The target is riboflavin synthase from Enterobacteriaceae, the enzyme that catalyses the last step in making riboflavin.

Target sequence: MFTGIVQGVGKVVRVLKKDHFQQYTVKFPKNLLIPKIQVGMSISNNGCCLSVTKTENNEISFDLIRKTLEMTNFGNVQVGDLINLERSIRFGDEIGGHLMSGHIFTIAKIIKISKSKNNLIISLSPKKIESMNYILETGFIGIDGISLTVGKVLKKSFHINLIPETIRSTNISKRKIDDFVNVEIDPYTQSIVETTKRIMQKK

The site consists mostly of loops, bordered by a helix and one strand residue. The binder is a nanobody, numbered sequentially rather than by an antibody scheme.

Starting nanobody: EVQLVESGGGLVQPGRSLTLSCAASGFIIGGNLMGWYRQAPGKQRELVAAIFVDNIEYADSVKGRFTISRDNAKNSIYLQMNSLRPEDTALYYCAAILRLGVFVNYWGQGTQVTVSS

Co-folded model of the target and the binder:
């Protein structure tokens, strides 16, 4: 599990494309190499929980299966891309954001970027419109592995407010209008909505 | 009112199995961090197993023998305990860690598991 506190930004150094499968390799920052990264470890890559398949010094490889390529922004991953990275937390570790599973619900398009003093406000439009049922003003959301509070919610879009620390410490500062970001809806909010639906359907 | 009610404890012989149940009321367990803790006489309370979505963690002493599970429809978690040993003798607590921190917010009253011949 993850907290949405990005620990470092990696850089894609290789992508090997195959029919329904890609292998990609990320150059990790030094602070994320300790303790040693082992094959089979779960690491958040732009909020997507991936298992390490190979390690070679500071280059860590992962497999991108068809579902991952279809459901996430990894469908368009290229050499040179910046990747938000977080090692999985153990139970009992401090939580700086909110609890996140590393399961991407949808991608969202950046439709507007505006500045407010030292902050950025980003407007996002989810590819899966049904995701709007789980995105609540003042609630939590995972965006490319970043734990954020939801701002204004519109019919087909929502806002996030980025503070200077988030802008400095993540890849979000390099994102542009029309870019796609990975979205994880809040698991607790999802559970409330699904439970409420089940109750409302009972006689 | 938040309540956690454990059941399924008892006296068993070494090598046998037990299933513990924890029914939650007053909150929805889905999307929260849920776990089992235990306290043996004269020892500190320790984590046995925890679950969040599909993320599961076990204490080293129970790996391969114990299995935590969750049923969102019944708002319950379970602990399947196999190959029980005398060292597993303890009071077992259901615990919930609700979104605001790493500390257990709610405890059940506990269910006693005694492993002895």
């Amino acid at each position: 599990m993850f907290t949405g506190i990005v620990q470092g930004v990696g850089k894609v150094v290789r992508v090997l494309k195959k029919d329904h499968f890609q292998q990609y390799t990320v150059k990790f920052p030094k602070n994320l190499l300790i303790p040693k990264i082992q094959v089979g470890m779960s690491i958040s890559n732009n909020g997507c929980c991936l298992s390490v398949t190979k390690t070679e010094n500071n280059e860590i490889s992962f497999d991108l299966i068809r579902k991952t390529l279809e459901m996430t922004n990894f469908g368009n991953v290229q050499v040179g891309d910046l990747i938000n990275l977080e090692r999985s937390i153990r139970f009992g570790d401090e939580i700086g954001g909110h609890l996140m599973s590393g399961h991407i619900f949808t991608i969202a398009k950046i439709i507007k970027i505006s500045k407010s003093k030292n902050n950025l406000i980003i407007s996002l439009s989810p590819k899966k419109i049904e995701s709007m049922n789980y995105i609540l003003e003042t609630g939590f959301i995972g965006i490319d592995g970043i734990s954020l509070t939801v701002g204004k919610v519109l019919k087909k879009s929502f806002h996030i407010n980025l503070i200077p620390e988030t802008i400095r410490s993540t890849n979000i500062s390099k994102r542009k209008i029309d870019d796609f970001v990975n979205v994880e809806i809040d698991p607790y909010t999802q559970s409330i909505v699904e439970t409420t639906k089940r109750i409302m359907q009972k006689k | 009112e938040v309540q956690l009610v454990e059941s399924g404890g008892g006296l068993v012989q070494p090598g046998r199995s037990l299933t513990l149940s924890c029914a939650a009321s007053g909150f929805i367990i889905g999307g929260n961090l849920m776990g089992w803790y235990r306290q043996a006489p004269g020892k500190q309370r320790e984590l046995v197993a925890a679950i969040f979505v599909d993320n599961i963690e076990y204490a080293d002493s129970v790996k391969g023998r114990f299995t935590i599970s969750r049923d969102n429809a019944k708002n319950s978690i379970y602990l399947q305990m196999n190959s029980l040993r005398p060292e597993d003798t303890a009071l077992y607590y259901c615990a919930a860690i609700l979104r605001l921190g790493v500390f257990v917010n709610y405890w059940g009253q506990g269910t006693q598991v005694t492993v002895s011949s």

All structures and effects here are computed, not measured, with outcomes judged by how a structure prediction model scores the interface. Each variant is built on and compared with the current lead, the best design so far.

Q: What does N55→Y do in the binder's CDR2?

A: The variant scores below the starting design. N55 rests against target M1, whereas with tyrosine the model cannot place the binder confidently. The ring may be too bulky for this spot.

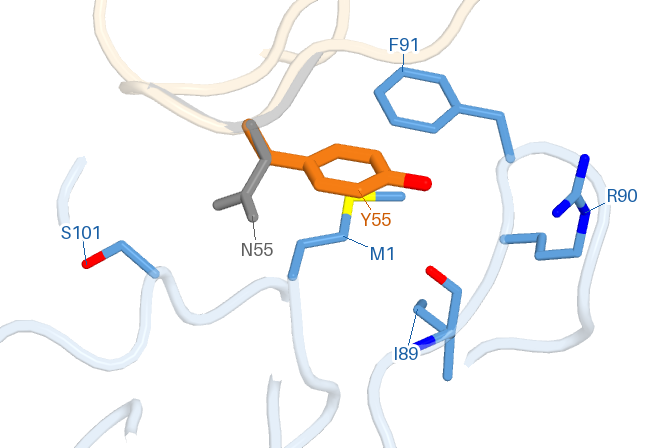
N55→Y laid onto the earlier pose near target M1, F91 and S101, with the old side chain gray, the new one orange and target residues blue. Throughout, dashed lines are the polar contacts of just the one model drawn; a bond that most other predictions lack is treated as absent in the text.

Q: How does E57→M, also in CDR2, fare?

A: Predicted affinity falls. E57 forms a salt bridge with target R90 and both touches target F91 and hydrogen-bonds to its backbone. Methionine yields no reliable pose, plausibly because it cannot replace those polar interactions.

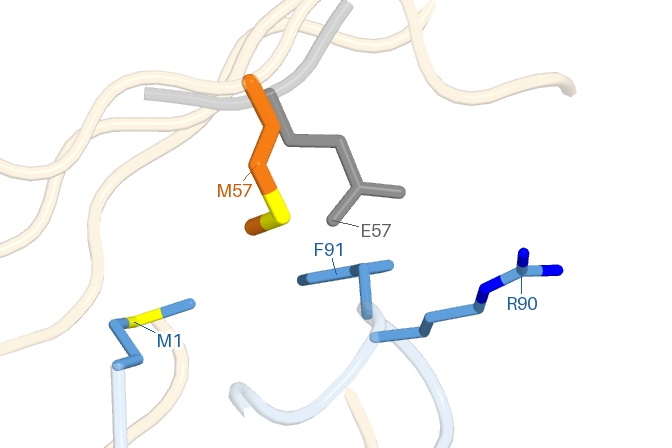
E57→M with target M1, R90 and F91.

Q: What follows from F103→Y in CDR3?

A: This variant is expected to be a stronger binder and becomes the current lead. F103 has no steady contact, while tyrosine lies against target I95, H98 and L99 and hydrogen-bonds to the L99 backbone. The added hydroxyl probably anchors the ring on this loop.

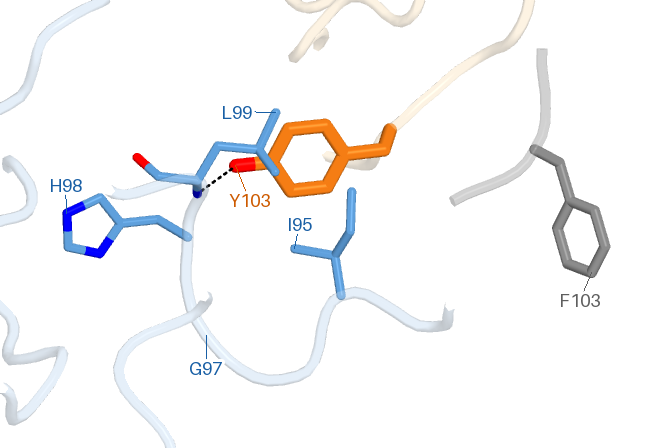
F103→Y near target I95, H98 and L99, with the old binder laid onto the new pose.

Q: What about L33→M in CDR1?

A: The score is about the same, so leucine stays. Both side chains touch target M1 and F91. Methionine also reaches target L99, without evident benefit.

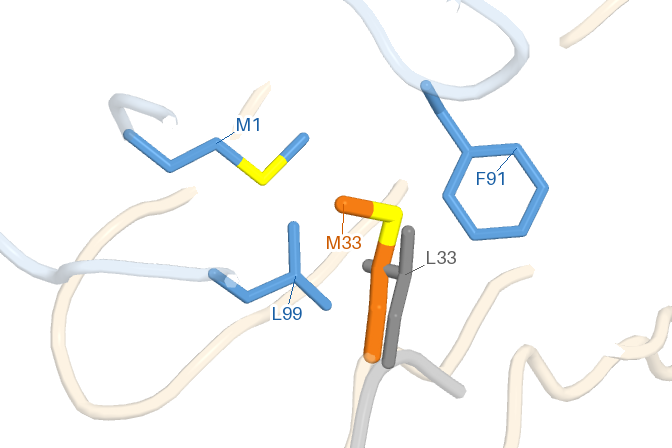
L33→M with target M1, F91 and L99.

Q: What happens when E57→D shortens the binder's acidic side chain?

A: Predicted affinity is essentially unchanged, and the substitution is not kept. Aspartate retains the salt bridge to target R90 but loses the hydrogen bond to target F91. Binder Y58 gains a backbone hydrogen bond to R90, which may compensate, although binder G31 loses its bond to target S191.

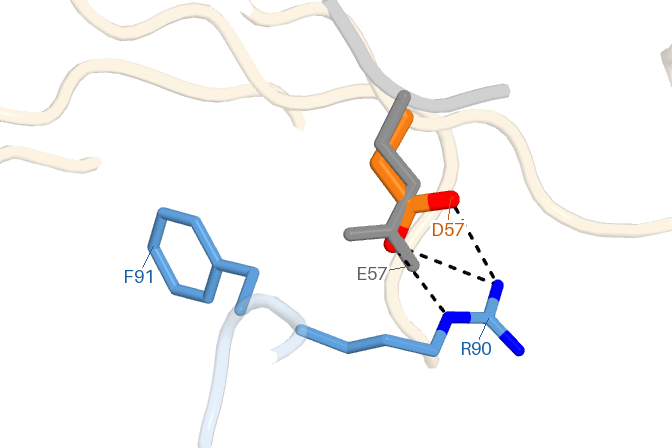
E57→D beside target R90 and F91.

Q: How does G30→M/G31→R/V53→G, spanning CDR1 and CDR2, compare?

A: It is far inferior by the score. In the current lead, both glycines hydrogen-bond through their backbones to target S191, and V53 sits against target S101 and P187. The variant has no dependable pose. Crowding at the helix or lost valine packing could be responsible, but the substitutions cannot be separated.

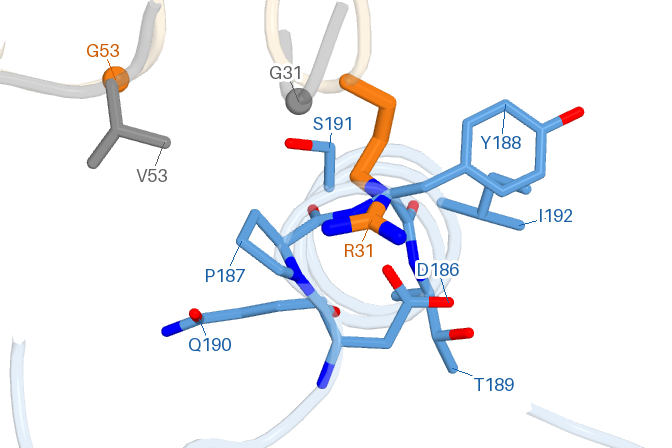
G31→R/V53→G laid onto the earlier pose, along target residues D186 to I192.

Q: What is the effect of N55→T?

A: The variant scores about level with the current lead, which stands. In that lead, N55 hydrogen-bonds to the backbones of target M1 and S101, while threonine only grazes target M1 and F91. Those asparagine bonds therefore seem dispensable.

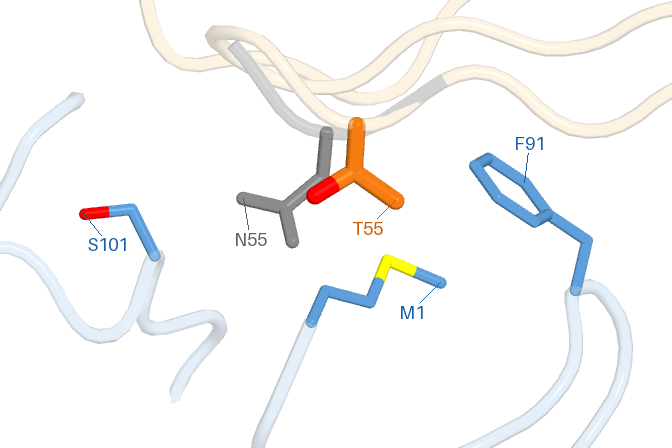
N55→T with target M1, F91 and S101.

Q: And N55→D at the same position?

A: Predicted affinity rises, and D55 is carried forward. Aspartate keeps the packing and backbone hydrogen bond with target M1 but drops the bond to target S101, so the contacts alone do not explain the gain. Its negative charge might suit the target's nearby amino terminus.

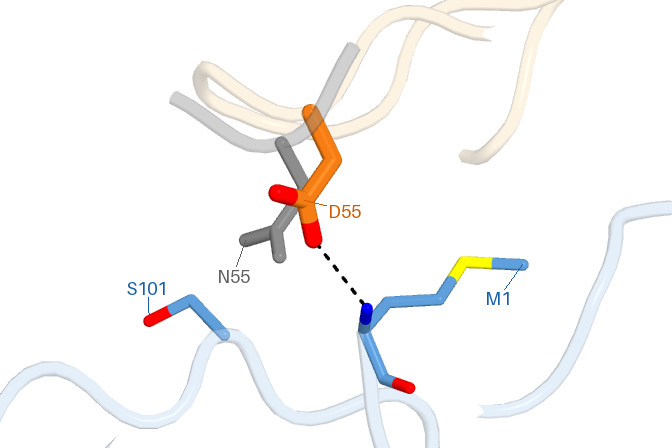
N55→D beside target M1 and S101.

Q: What does A50→I do in CDR2?

A: It is predicted to destabilize the complex. Either residue touches target F91, but with isoleucine, binder E57 loses its salt bridge to target R90 and its hydrogen bond to the F91 backbone. The branched side chain may nudge that loop out of reach.

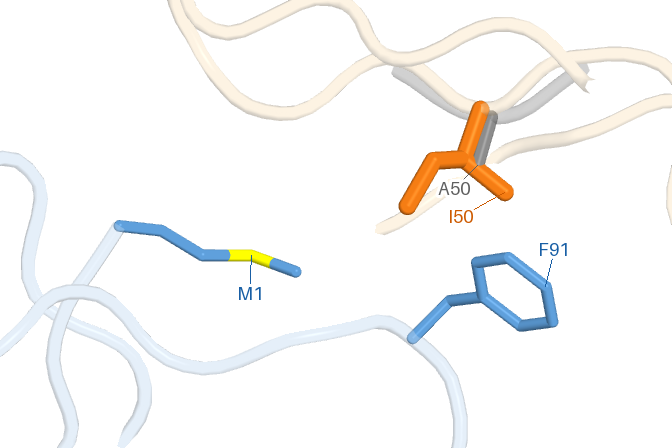
A50→I with target M1 and F91.

Q: How does I28→L in CDR1 turn out?

A: The score hardly moves, and isoleucine remains. Both isomers lie against target I192 and T195, suggesting that this helix surface accepts either hydrophobic shape.

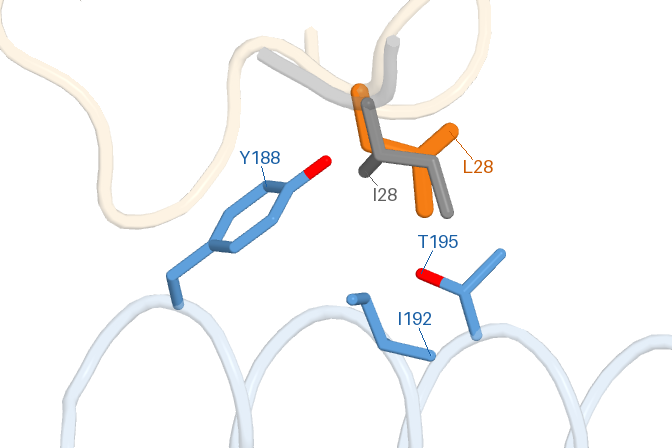
I28→L near target Y188, I192 and T195.

Q: What comes of E57→Q/L100→E/V102→G, across CDR2 and CDR3?

A: The variant scores above the current lead, and all three substitutions are kept. Glutamine gives up the salt bridge but still touches target R90, and it hydrogen-bonds to the backbone of target I89 as well as F91. Its amide can both donate and accept hydrogen bonds, which may suit exposed backbone. Binder positions 100 and 102 make no steady contact before or after, yet no single substitution can be credited.

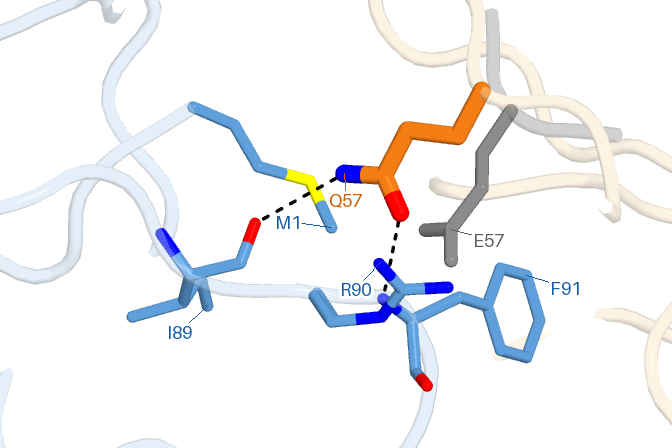
E57→Q with target M1, I89, R90 and F91.

Q: What does G31→L do in CDR1?

A: Predicted affinity falls sharply. G31 only brushes target P187, Y188 and S191, and with leucine no trustworthy pose emerges. There is probably little room beside the helix, or the binder loop may need glycine's flexibility.

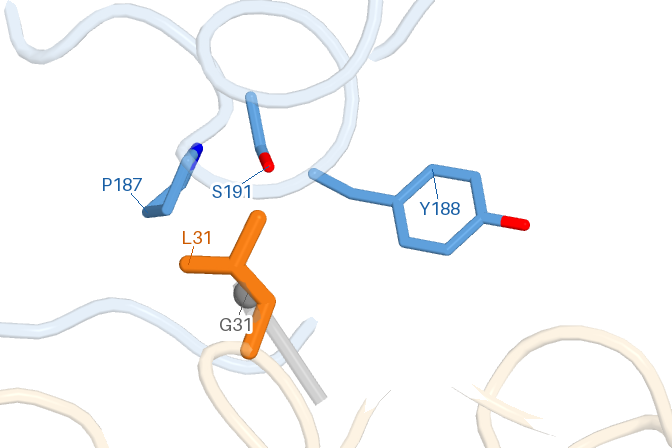
G31→L with target P187, Y188 and S191.

Q: How about R99→I in CDR3?

A: The variant is expected to be a much weaker binder. Arginine lies against target F140 and Y188 and forms a salt bridge with target D186. Isoleucine, shorter and uncharged, keeps only a glancing contact with Y188, so both reach and charge likely matter.

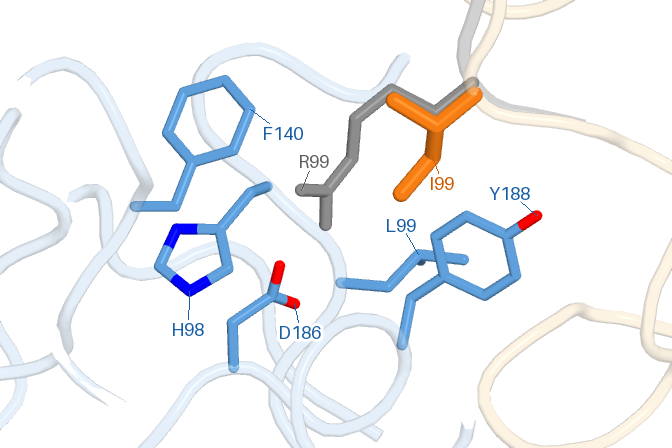
R99→I near target F140, D186 and Y188.

Q: What is the result of N32→I in CDR1?

A: It is inferior by the score. Both residues contact target Y188, but in the variant binder Y103 loses its packing with target I95 and H98 and its hydrogen bond to target L99. The cost appears indirect, perhaps through a shift in CDR3.

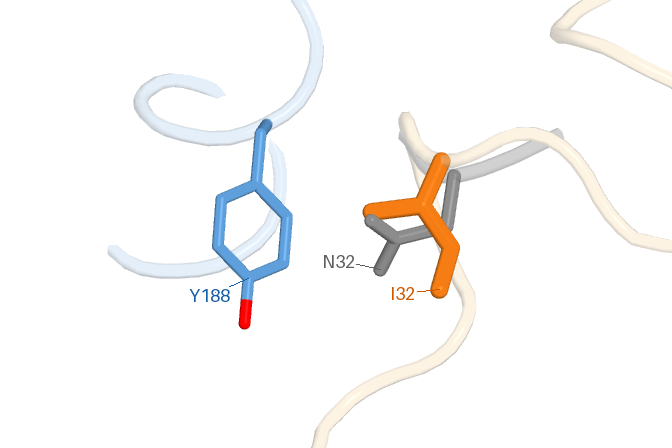
N32→I beside target Y188.

Q: What happens with Y103→L in CDR3?

A: The variant scores far below the current lead. Leucine makes no lasting contact, giving up tyrosine's packing with target I95, H98 and L99 along with its backbone hydrogen bond. Hydrophobicity alone seems insufficient here.

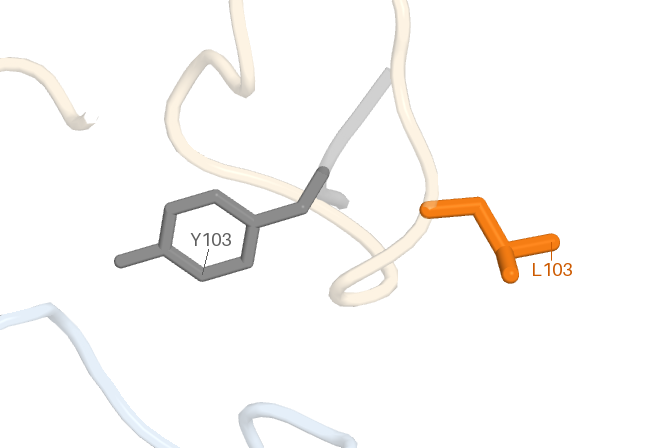
Y103→L with the old binder laid onto the new pose and no target residue drawn.

Q: How does F52→W/D55→N/Y103→F fare?

A: It is predicted to destabilize the complex severely, and the binder's placement becomes uncertain. In the current lead, F52 nestles among target M1, L99, M100, S101 and P187, where tryptophan may not fit. The other two substitutions undo earlier gains, however, so tryptophan cannot be singled out.

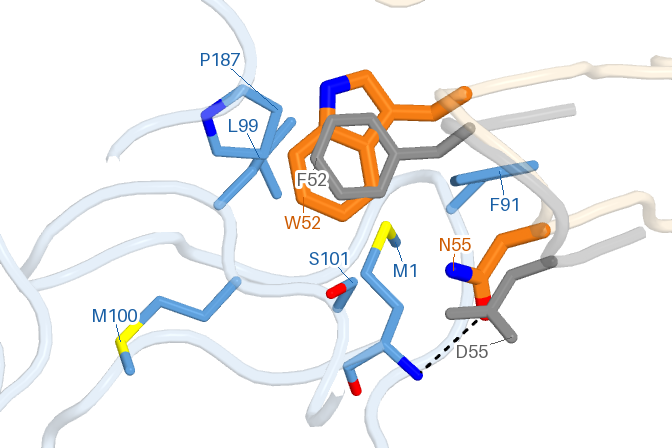
F52→W/D55→N with target M1, F91, L99, M100, S101 and P187.

Q: What does F52→I do on its own?

A: Predicted affinity drops steeply, and the model settles on no convincing pose. A smaller, branched side chain probably cannot fill the space that the flat phenyl ring occupies between target M1, P187 and the L99 to S101 stretch.

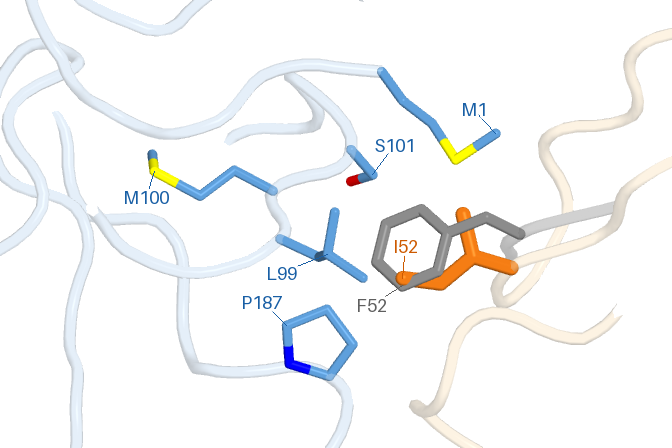
F52→I among target M1, L99, M100, S101 and P187.

Q: What about Y103→M?

A: The variant is far inferior by the score. Methionine is flexible, yet it finds no steady hold where tyrosine meets target I95, H98 and L99. Together with the phenylalanine and leucine results, this suggests that the position needs a hydroxyl held out on a ring.

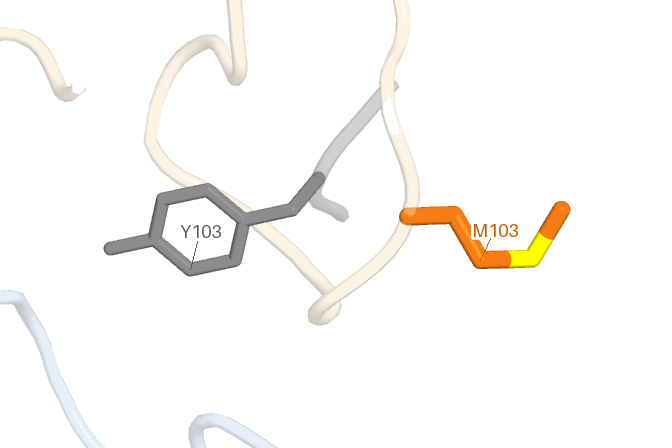
Y103→M with the old binder laid onto the new pose and no target residue drawn.

The best design overall carries N55→D/E57→Q/L100→E/V102→G/F103→Y. It scores far above the start, and its predicted interface is moderately confident.

Final nanobody: EVQLVESGGGLVQPGRSLTLSCAASGFIIGGNLMGWYRQAPGKQRELVAAIFVDDIQYADSVKGRFTISRDNAKNSIYLQMNSLRPEDTALYYCAAILREGGYVNYWGQGTQVTVSS

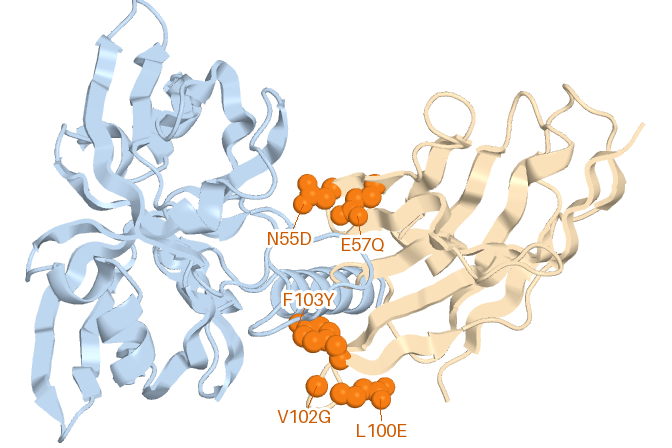
The whole final complex, with the target pale blue, the binder pale orange and the side chains that differ from the start as orange spheres.

Against this target, the predictions favor a binder built around three side chains: phenylalanine at 52 among target M1, L99 and P187, arginine at 99 reaching target D186 and F140, and tyrosine at 103 bonding to the backbone of target L99. They also favor polar CDR2 residues facing exposed target backbone, with aspartate at 55 and an acid or amide at 57. Glutamine is favored there only as tested, alongside binder E100 and G102. Binder L33, Y37, L47, A50 and I97 surround target F91, and similar hydrophobic residues are tolerated at 28 and 33.

The predictions disfavor bulk at binder positions 31, 50 and 55, hydrophobic replacements at 32 and 57, and aliphatic replacements at 52, 99 and 103.